A binder for this site has to cover small nonpolar patches while finding partners for the charges around them. The target, a YCII-related domain-containing protein from Marinicaulis flavus, offers a mostly helical surface where alanine, glycine, leucine and proline lie among aspartates and lysines. Burying nonpolar atoms generally pays, but taking water away from a charge is costly unless a hydrogen bond or salt bridge replaces it.

Target sequence: MRRAASTVIILCRHAKIERACLTRGRSTPMPHFLVEYEELGNPEAREEKRADHIAYRKGLGEKMPLAGPLLDDQGDPNGSVVILEAENLKDASDLAASDPFVGHGVLRLVSVRPFRIAAMKPPAAR

Starting nanobody sequence: DVQLQESGGGLVQAGGSLRLSCAASGSVSLNIVSGWWRQAPGKEREFVARILRSKSTDLADSVKGRFTISIDSAENTLALQMNRLKPEDTAVYYCFAVDGSFYWGQGTQVTVSS

Predicted structure:
């Protein structure tokens, strides 16, 4: 259904009017992708690249509506999952691989798969 | 070793413009993911802009409408056009590129005086 963008696209094609009008207000949803990373257990590299990783995450902003660690049976992190908004699979893959933690041995990119958000309940908030 | 080299920084009055350039040497491609970060004194690094293989661009909200990112593939250079500069744009600007590994330059200082 309608996204929070409330943006209207204008791809207007009328018989009596030039169809080169600007994008109509009907927004086309950007695709999403399910991204999985594996934890490589490299605490020195993690600390060294922490600031870069934070900057990467901040730069994703609303294009990453979900992120969180994967946990093992003991409740310890052993990977990560994010949902990314991108134009296509290739861009999503390049973007996911551009996390400084990937390039420096903290995380390994395991998979990037097309994903449609059909339902999402946020954690209870105040 | 492969390097990214920034240039074009300097002192400019508020409302002015600067164009930053980043040259990639060796085999590092700017055409996969490349972009700019900045770091102001006493602050964490901040994303500024990036350009993807498809040429889709992302800009931080704080610079949208004022900054433009582009690649000159023939010269293997990345550019950041900065217009209507504000004092809060004062920072060291770092070029980055991702091509199997993460590469970044040494930074170029941009100082915007009011």
């Amino acid at each position: 259904m309608r996204r929070a963008a409330s943006t209207v696209i204008i791809l207007c094609r009328h018989a009596k009017i030039e169809r080169a009008c600007l994008t109509r207000g009907r927004s086309t949803p950007m695709p999403h992708f399910l991204v999985e990373y594996e934890e490589l257990g490299n605490p020195e590299a993690r600390e060294e690249k922490r600031a870069d990783h934070i900057a990467y995450r901040k730069g994703l902003g609303e294009k990453m509506p979900l992120a969180g660690p994967l946990l093992d049976d003991q409740g310890d992190p052993n990977g990560s999952v994010v949902i990314l908004e991108a134009e296509n699979l290739k861009d999503a893959s390049d973007l996911a691989a551009s996390d400084p933690f990937v390039g420096h041995g903290v995380l390994r990119l395991v998979s990037v798969r097309p994903f449609r958000i059909a339902a999402m309940k946020p954690p209870a908030a105040r | 070793d492969v390097q990214l080299q920034e240039s074009g920084g300097g002192l400019v009055q508020a409302g002015g413009s600067l164009r930053l350039s980043c040259a990639a040497s060796g085999s590092v491609s700017l055409n996969i993911v490349s972009g700019w970060w900045r770091q102001a004194p006493g602050k964490e690094r901040e994303f500024v802009a990036r350009i993807l293989r498809s040429k889709s661009t992302d800009l931080a909200d704080s610079v949208k409408g004022r900054f433009t990112i582009s690649i000159d593939s023939a010269e293997n250079t990345l550019a950041l056009q900065m217009n209507r500069l504000k004092p809060e744009d004062t920072a060291v600007y770092y070029c980055f590129a991702v091509d199997g590994s993460f590469y970044w330059g040494q930074g170029t200082q941009v100082t915007v005086s009011s």

Every structure here, and every gain, loss or tie, is a computational estimate rather than a measurement. Numbering is sequential along each chain and follows no antibody scheme. All edits are in the binder, whose three variable loops are CDR1, CDR2 and CDR3. Each mutant is made from, and compared with, the parent: the best design so far.

## Methionine at 102

Does changing phenylalanine 102 to methionine improve predicted binding? Yes, it goes up, and this mutant becomes the parent.

In CDR3, Phe102 rests against the target's Pro100 and His104, whereas Met102 touches only Pro100. A flexible chain may fit here more easily than a rigid ring, though the contacts alone do not explain the gain.

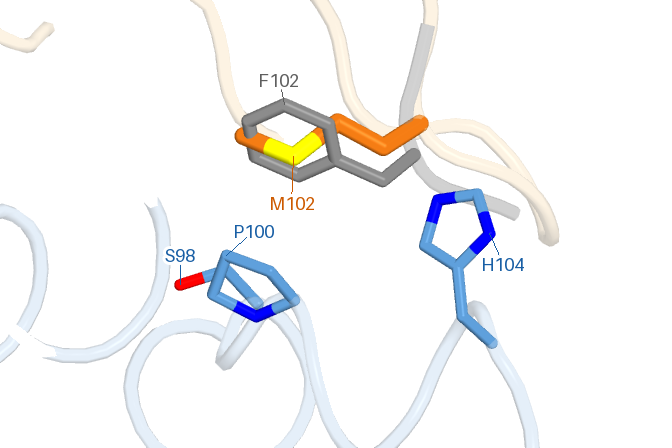
Phenylalanine 102 to methionine, with the old side chain gray, the new one orange, and target Ser98, Pro100 and His104 blue. Throughout, dashed lines are the polar contacts of just the one model drawn; the text goes by what most predictions agree on, which may be fewer bonds.

## Isoleucine at 33, asparagine at 58

With valine 33 to isoleucine and aspartate 58 to asparagine, is the binder predicted to become less sticky? Yes, much less, so the parent stays.

Val33 in CDR1 lies against target Asp94 and Ser98, and Asp58 in CDR2 forms a salt bridge with target Lys63. The mutant cannot be placed reliably on the target. Added bulk, lost charge or both could be responsible.

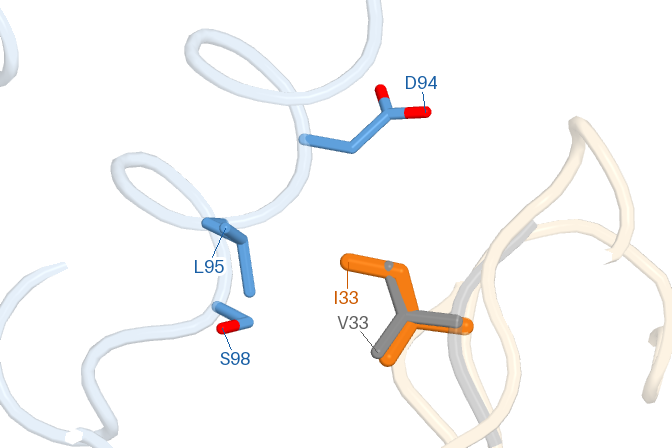
Valine 33 to isoleucine, beside target Asp94, Leu95 and Ser98.

## Lysine at 54

How does serine 54 to lysine rank against the parent? Far below it in predicted binding, and the edit is dropped.

Ser54 in CDR2 hydrogen-bonds to target Asp91. Lysine might seem a natural partner for an aspartate, yet no dependable complex emerges. Its long chain probably cannot fit where the short hydroxyl does.

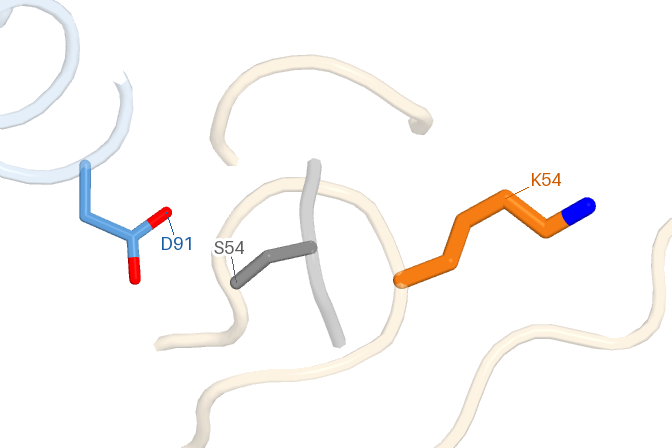
Serine 54 to lysine, laid onto the parent's pose near target Asp91.

## Leucine at 32, asparagine at 54

Do isoleucine 32 to leucine and serine 54 to asparagine push computed affinity up or down? Sharply down, and neither is kept.

The binder's Ile32 only grazes target Asp94, while its Ser54 bonds to target Asp91. The mutant's placement is uncertain. Disturbing that hydrogen bond is a plausible cause, but the two edits cannot be separated.

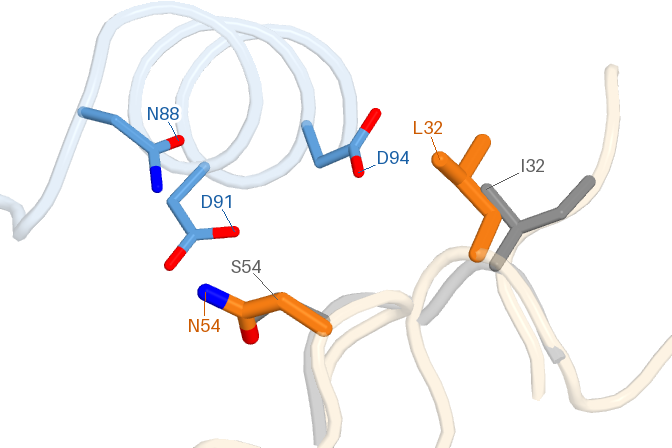
Isoleucine 32 to leucine and serine 54 to asparagine, laid onto the parent's pose near target Asn88, Asp91 and Asp94.

## Leucine at 33, serine at 50

Do valine 33 to leucine and arginine 50 to serine help or hurt? They hurt predicted binding badly, and the parent stands.

Arg50 in CDR2 hydrogen-bonds to the backbone of target Gly59 and leans on target Leu95. Serine is probably too short for either job, and leucine may crowd the binder's contact with target Asp94 and Ser98. Either could explain why the mutant finds no clear orientation.

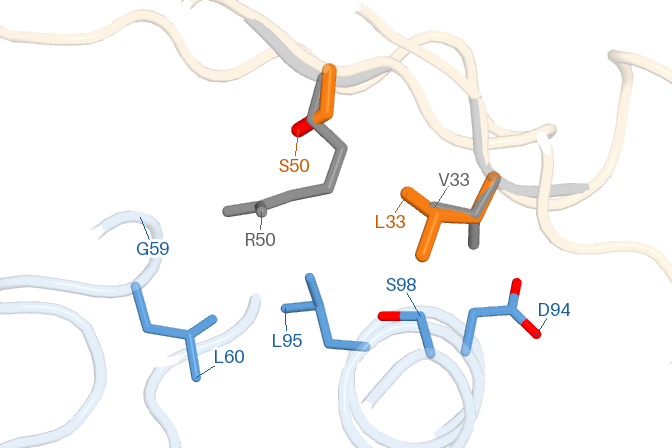
Valine 33 to leucine and arginine 50 to serine, laid onto the parent's pose near target Gly59, Leu60, Asp94, Leu95 and Ser98.

## Glutamate at 102

Is methionine 102 to glutamate favorable or unfavorable? Unfavorable for modelled binding, so methionine stays.

The binder's Met102 covers target Pro100, while the glutamate mutant has no trustworthy placement. A proline ring offers a carboxylate nothing to replace its water, which may account for the loss.

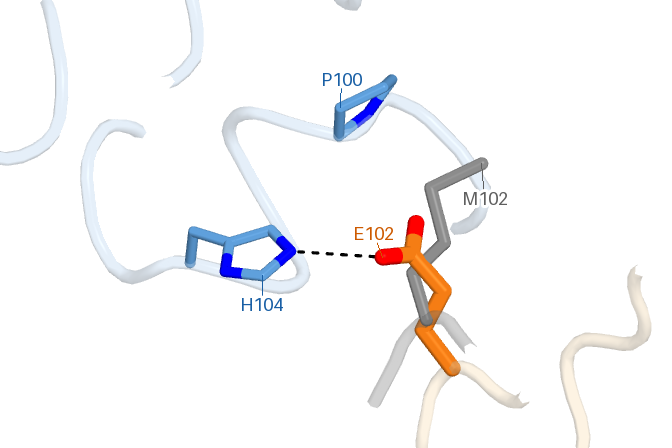
Methionine 102 to glutamate, beside target Pro100 and His104.

## Asparagine at 52

Does leucine 52 to asparagine make the nanobody bind better? No, it is predicted to bind far worse, and the edit is discarded.

Leu52 in CDR2 sits against target Asp91 and Leu95. With asparagine, the complex is poorly defined. A polar amide is likely a poor substitute in a contact between two leucines.

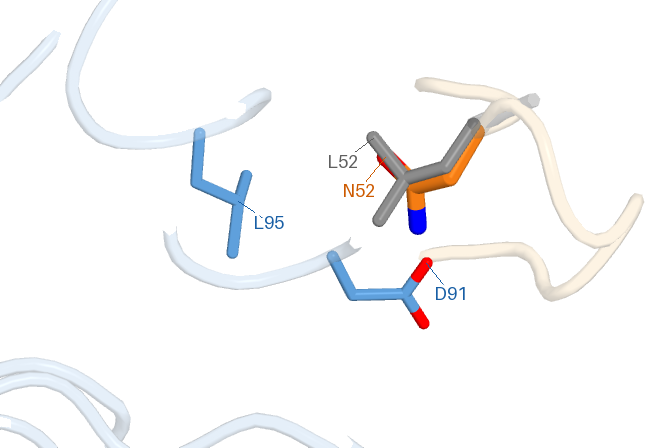
Leucine 52 to asparagine, laid onto the parent's pose near target Asp91 and Leu95.

## Glutamate at 58

With aspartate 58 to glutamate, does the binder lose some of its predicted grip? Yes, a great deal, so aspartate remains.

The binder's Asp58 both touches target Lys63 and pairs with its charge. Glutamate is just as negative, yet the mutant has no reliable binding geometry. One extra methylene seems enough to upset the fit, suggesting that reach matters here.

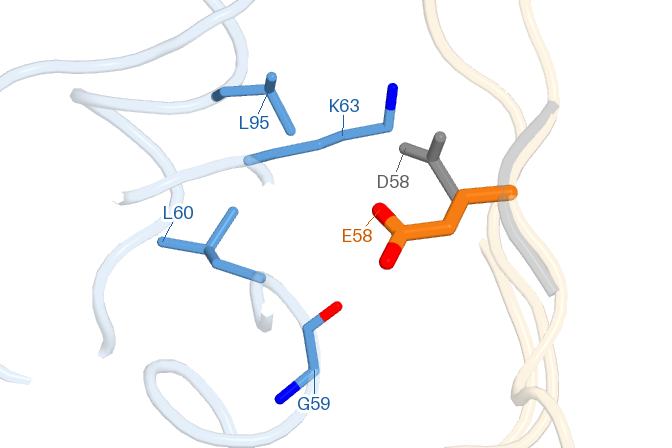
Aspartate 58 to glutamate, laid onto the parent's pose near target Gly59, Leu60, Lys63 and Leu95.

## Isoleucine at 52, glycine at 53

Where does a mutant with leucine 52 to isoleucine and arginine 53 to glycine rank? Far below the parent in computed binding, and it is set aside.

The parent's Arg53 lies along target Lys90 and forms a salt bridge with target Asp94, which glycine cannot do. Isoleucine also reshapes the side chain facing target Asp91 and Leu95. No convincing complex results, and neither edit can be singled out.

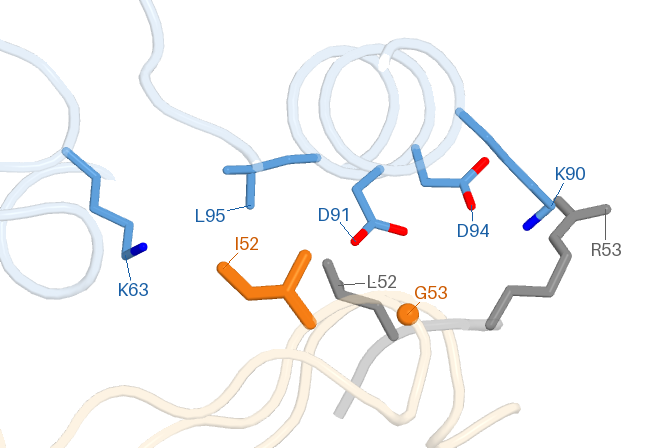
Leucine 52 to isoleucine and arginine 53 to glycine, with target Lys63, Lys90, Asp91, Asp94 and Leu95.

## Isoleucine at 98

Does valine 98 to isoleucine move predicted affinity up or down? Up by a large margin, making this mutant the parent.

Both versions of this CDR3 residue touch the target's Ser98, but the binder shifts. Its framework Trp37 gains contact with target Lys58 and Gly59. There are apparent costs too: binder Val33 leaves target Asp94, binder Arg45 loses its salt bridge to target Asp52, and binder Asp61 nears the like-charged target Glu62. The extra carbon may encourage a better overall seating that outweighs them.

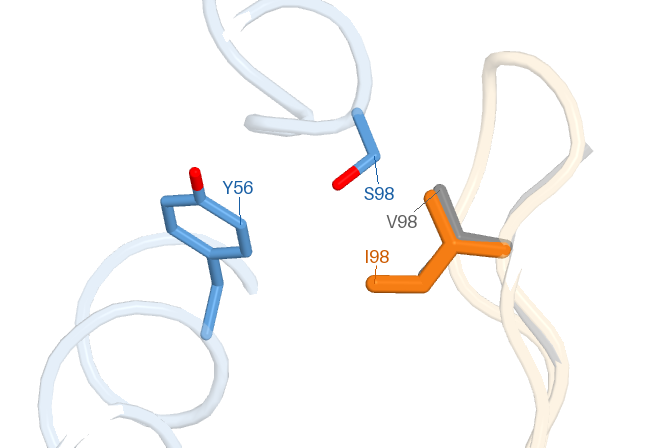
Valine 98 to isoleucine, with the old binder laid onto the new pose near target Tyr56 and Ser98.

## Phenylalanine at 102

Does returning methionine 102 to phenylalanine help or hurt? It greatly hurts expected binding, and methionine is retained.

The binder's Met102 now reaches target Asp52 and Ala55 as well as Pro100. Restoring the ring leaves the docking uncertain, perhaps because it cannot bend to follow that surface.

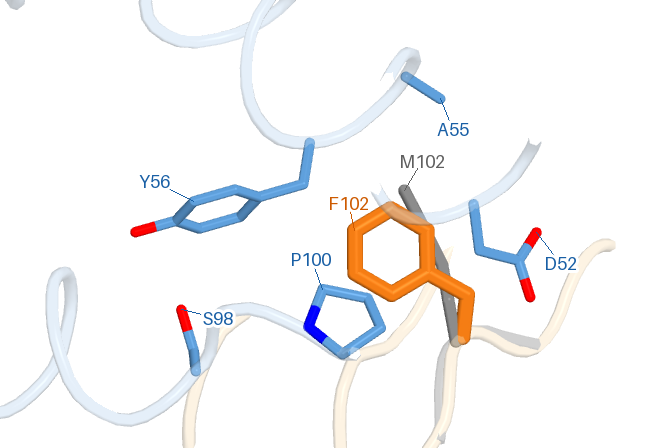
Methionine 102 to phenylalanine, laid onto the parent's pose near target Asp52, Ala55, Tyr56, Ser98 and Pro100.

## Glycine at 98

Is isoleucine 98 to glycine favorable or unfavorable? Strongly unfavorable for predicted binding, so the parent is unchanged.

Glycine removes the side chain that meets target Ser98, and the mutant has no well-defined position on the target. It probably leaves a gap and may also loosen CDR3.

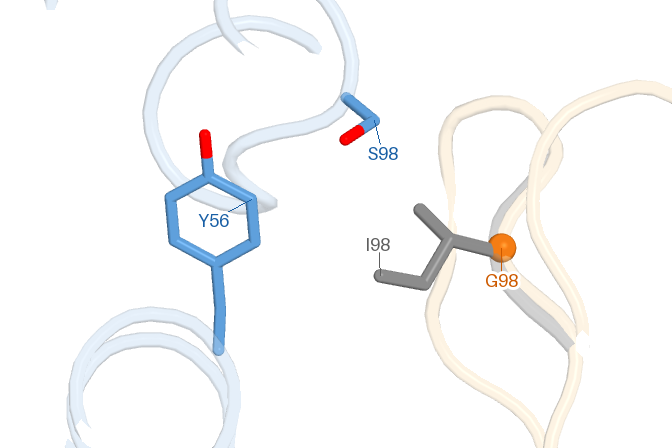
Isoleucine 98 to glycine, laid onto the parent's pose near target Tyr56 and Ser98.

## Glycine at 54

Does serine 54 to glycine improve modelled binding? No, it falls steeply, and serine stays.

Glycine has no hydroxyl to offer target Asp91, and the complex becomes uncertain. Since both larger and smaller replacements fare badly, the position appears to need a compact hydrogen-bond donor.

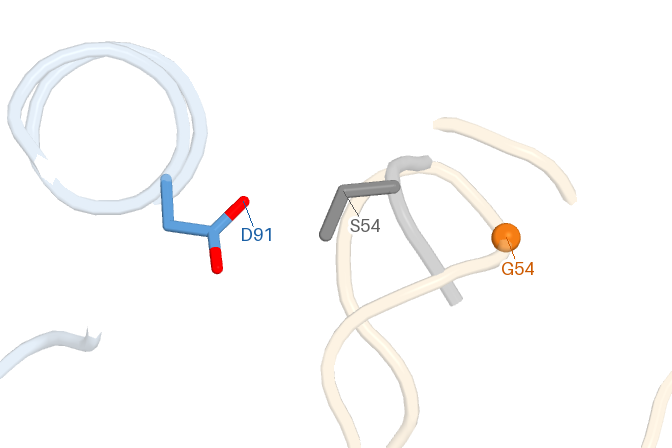
Serine 54 to glycine, laid onto the parent's pose near target Asp91.

## Valine at 31, threonine at 101

With asparagine 31 to valine and serine 101 to threonine, does the binder become less sticky? No, it is predicted to be stickier, and both edits pass into the parent.

Neither residue at CDR1 position 31 touches the target consistently. In CDR3, Thr101 keeps the hydrogen bond that serine makes to target His104. Both new side chains branch near the backbone and might steady their loops, but the contacts do not explain the gain, and neither edit can take sole credit.

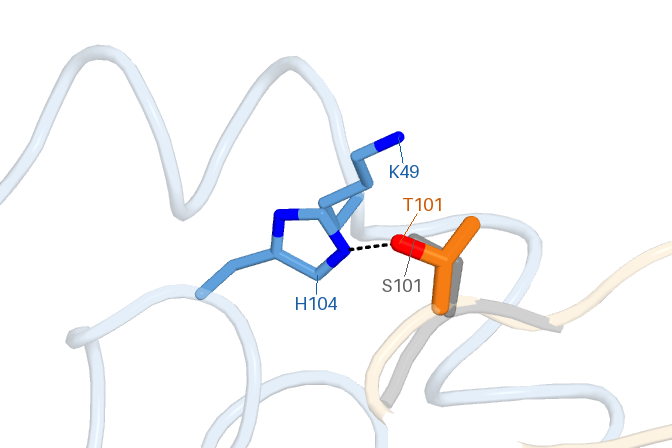
Serine 101 to threonine, beside target Lys49 and His104.

## Valine at 98

How does reverting isoleucine 98 to valine rank? Far below the parent in predicted binding, so isoleucine is kept.

Valine still touches target Ser98, so the contact partner does not reveal the difference. As with the forward edit, the result suggests that isoleucine fills this space better.

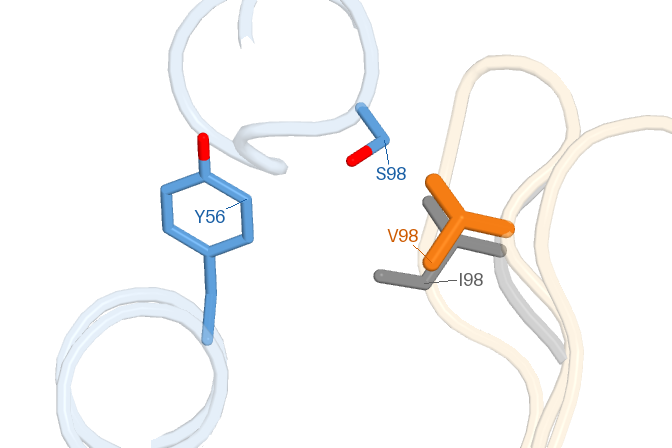
Isoleucine 98 to valine, beside target Tyr56 and Ser98.

## Glycine at 55

Does lysine 55 to glycine push computed affinity up or down? Neither, it seems, and the parent keeps its lysine.

Neither residue makes a lasting contact with the target. That may be why this CDR2 position tolerates losing its side chain when neighboring Ser54 does not.

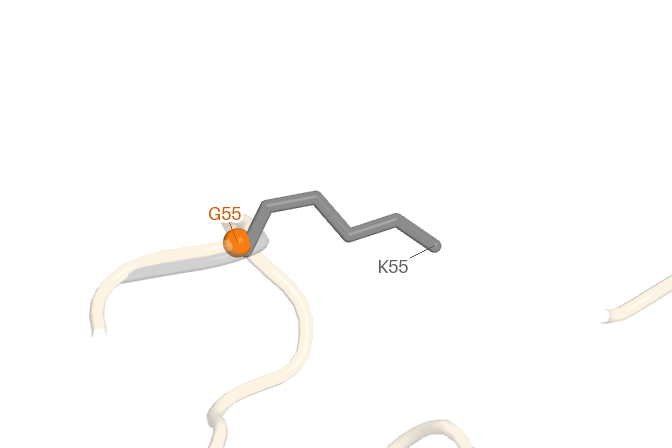
Lysine 55 to glycine, with no target residue close enough to draw.

## Isoleucine at 28

Does valine 28 to isoleucine help or hurt? Neither: predicted binding is about the same, and the edit is not carried forward.

This CDR1 position has no persistent target contact in either form. Nearby, binder Ile32 picks up target Asp94 and Ser98, while binder Val33 lets go of that serine. These changes may roughly cancel.

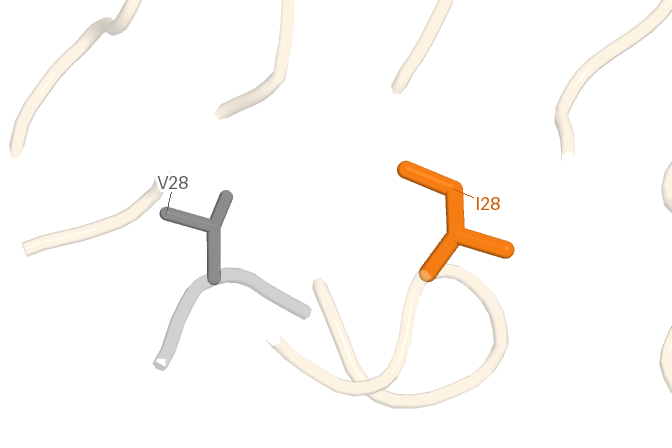
Valine 28 to isoleucine, with the old binder laid onto the new pose and no target residue close enough to draw.

## Threonine at 98

Is isoleucine 98 to threonine favorable or unfavorable? Unfavorable for computed binding, and the parent stands.

Threonine keeps the contact with target Ser98 and adds a hydrogen bond to its backbone. That bond may partly offset the lost nonpolar bulk, which would explain a milder setback than with valine or glycine.

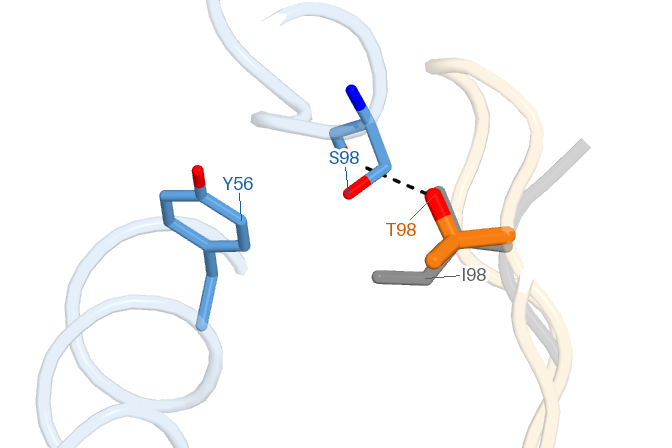
Isoleucine 98 to threonine, beside target Tyr56 and Ser98.

## Tyrosine at 56, lysine at 102

Do serine 56 to tyrosine and methionine 102 to lysine improve predicted binding? No, it is much worse, and both are dropped.

Ser56 in CDR2 hydrogen-bonds to target Asp91, and binder Met102 spans target Asp52, Ala55 and Pro100. The mutant's arrangement on the target is unreliable. Tyrosine may be too bulky and lysine may bury a charge, but their effects cannot be told apart.

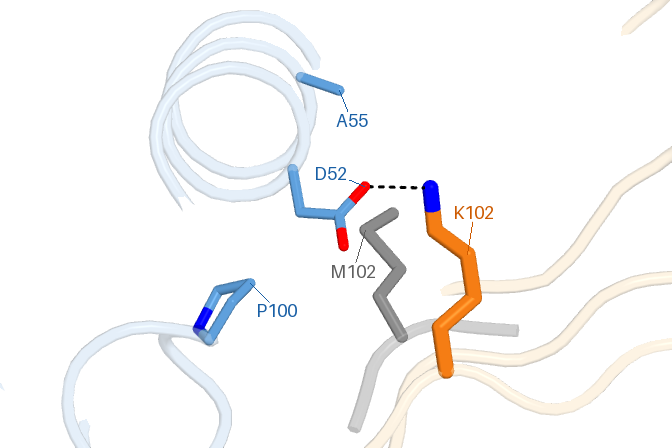
Methionine 102 to lysine, beside target Asp52, Ala55 and Pro100.

## What the target wants

The best design combines asparagine 31 to valine, valine 98 to isoleucine, serine 101 to threonine and phenylalanine 102 to methionine. It is predicted to bind far better than the start, and its interface is modelled with confidence.

Final sequence: DVQLQESGGGLVQAGGSLRLSCAASGSVSLVIVSGWWRQAPGKEREFVARILRSKSTDLADSVKGRFTISIDSAENTLALQMNRLKPEDTAVYYCFAIDGTMYWGQGTQVTVSS

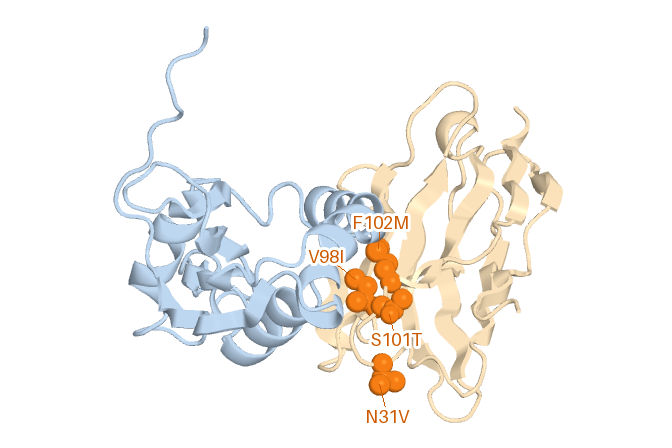
The whole final complex, with the target pale blue, the binder pale orange and the side chains that differ from the start as orange spheres.

The predictions favor keeping the contacting residues of CDR2 as they are. Small hydroxyls at binder positions 54 and 56 bond to target Asp91, and a leucine at binder position 52 covers target Leu95. The binder's Arg50 reaches the backbone of target Gly59, its Arg53 pairs with target Asp94, and its short Asp58 pairs with target Lys63. Binder positions 50, 53 and 56 change only alongside other edits, so their individual importance is less certain.

In CDR3, the predictions favor isoleucine at 98 against target Ser98, and a flexible, uncharged methionine at 102 across target Asp52, Ala55 and Pro100. A hydroxyl at binder position 101 bonds to target His104. Around these, the binder's Val33 touches target Ser98, its framework Trp37, Phe47 and Trp104 cover the target helix from Asp52 to Gly59, and its Glu44 pairs with target Lys58.

The models argue against a ring or a charge at binder position 102, a smaller side chain at 98, a polar amide at 52, and a change of length at 54 or 58. A complementary charge or an added hydrogen bond is not enough for better predicted binding here: the side chain also needs a size and shape that suit its place.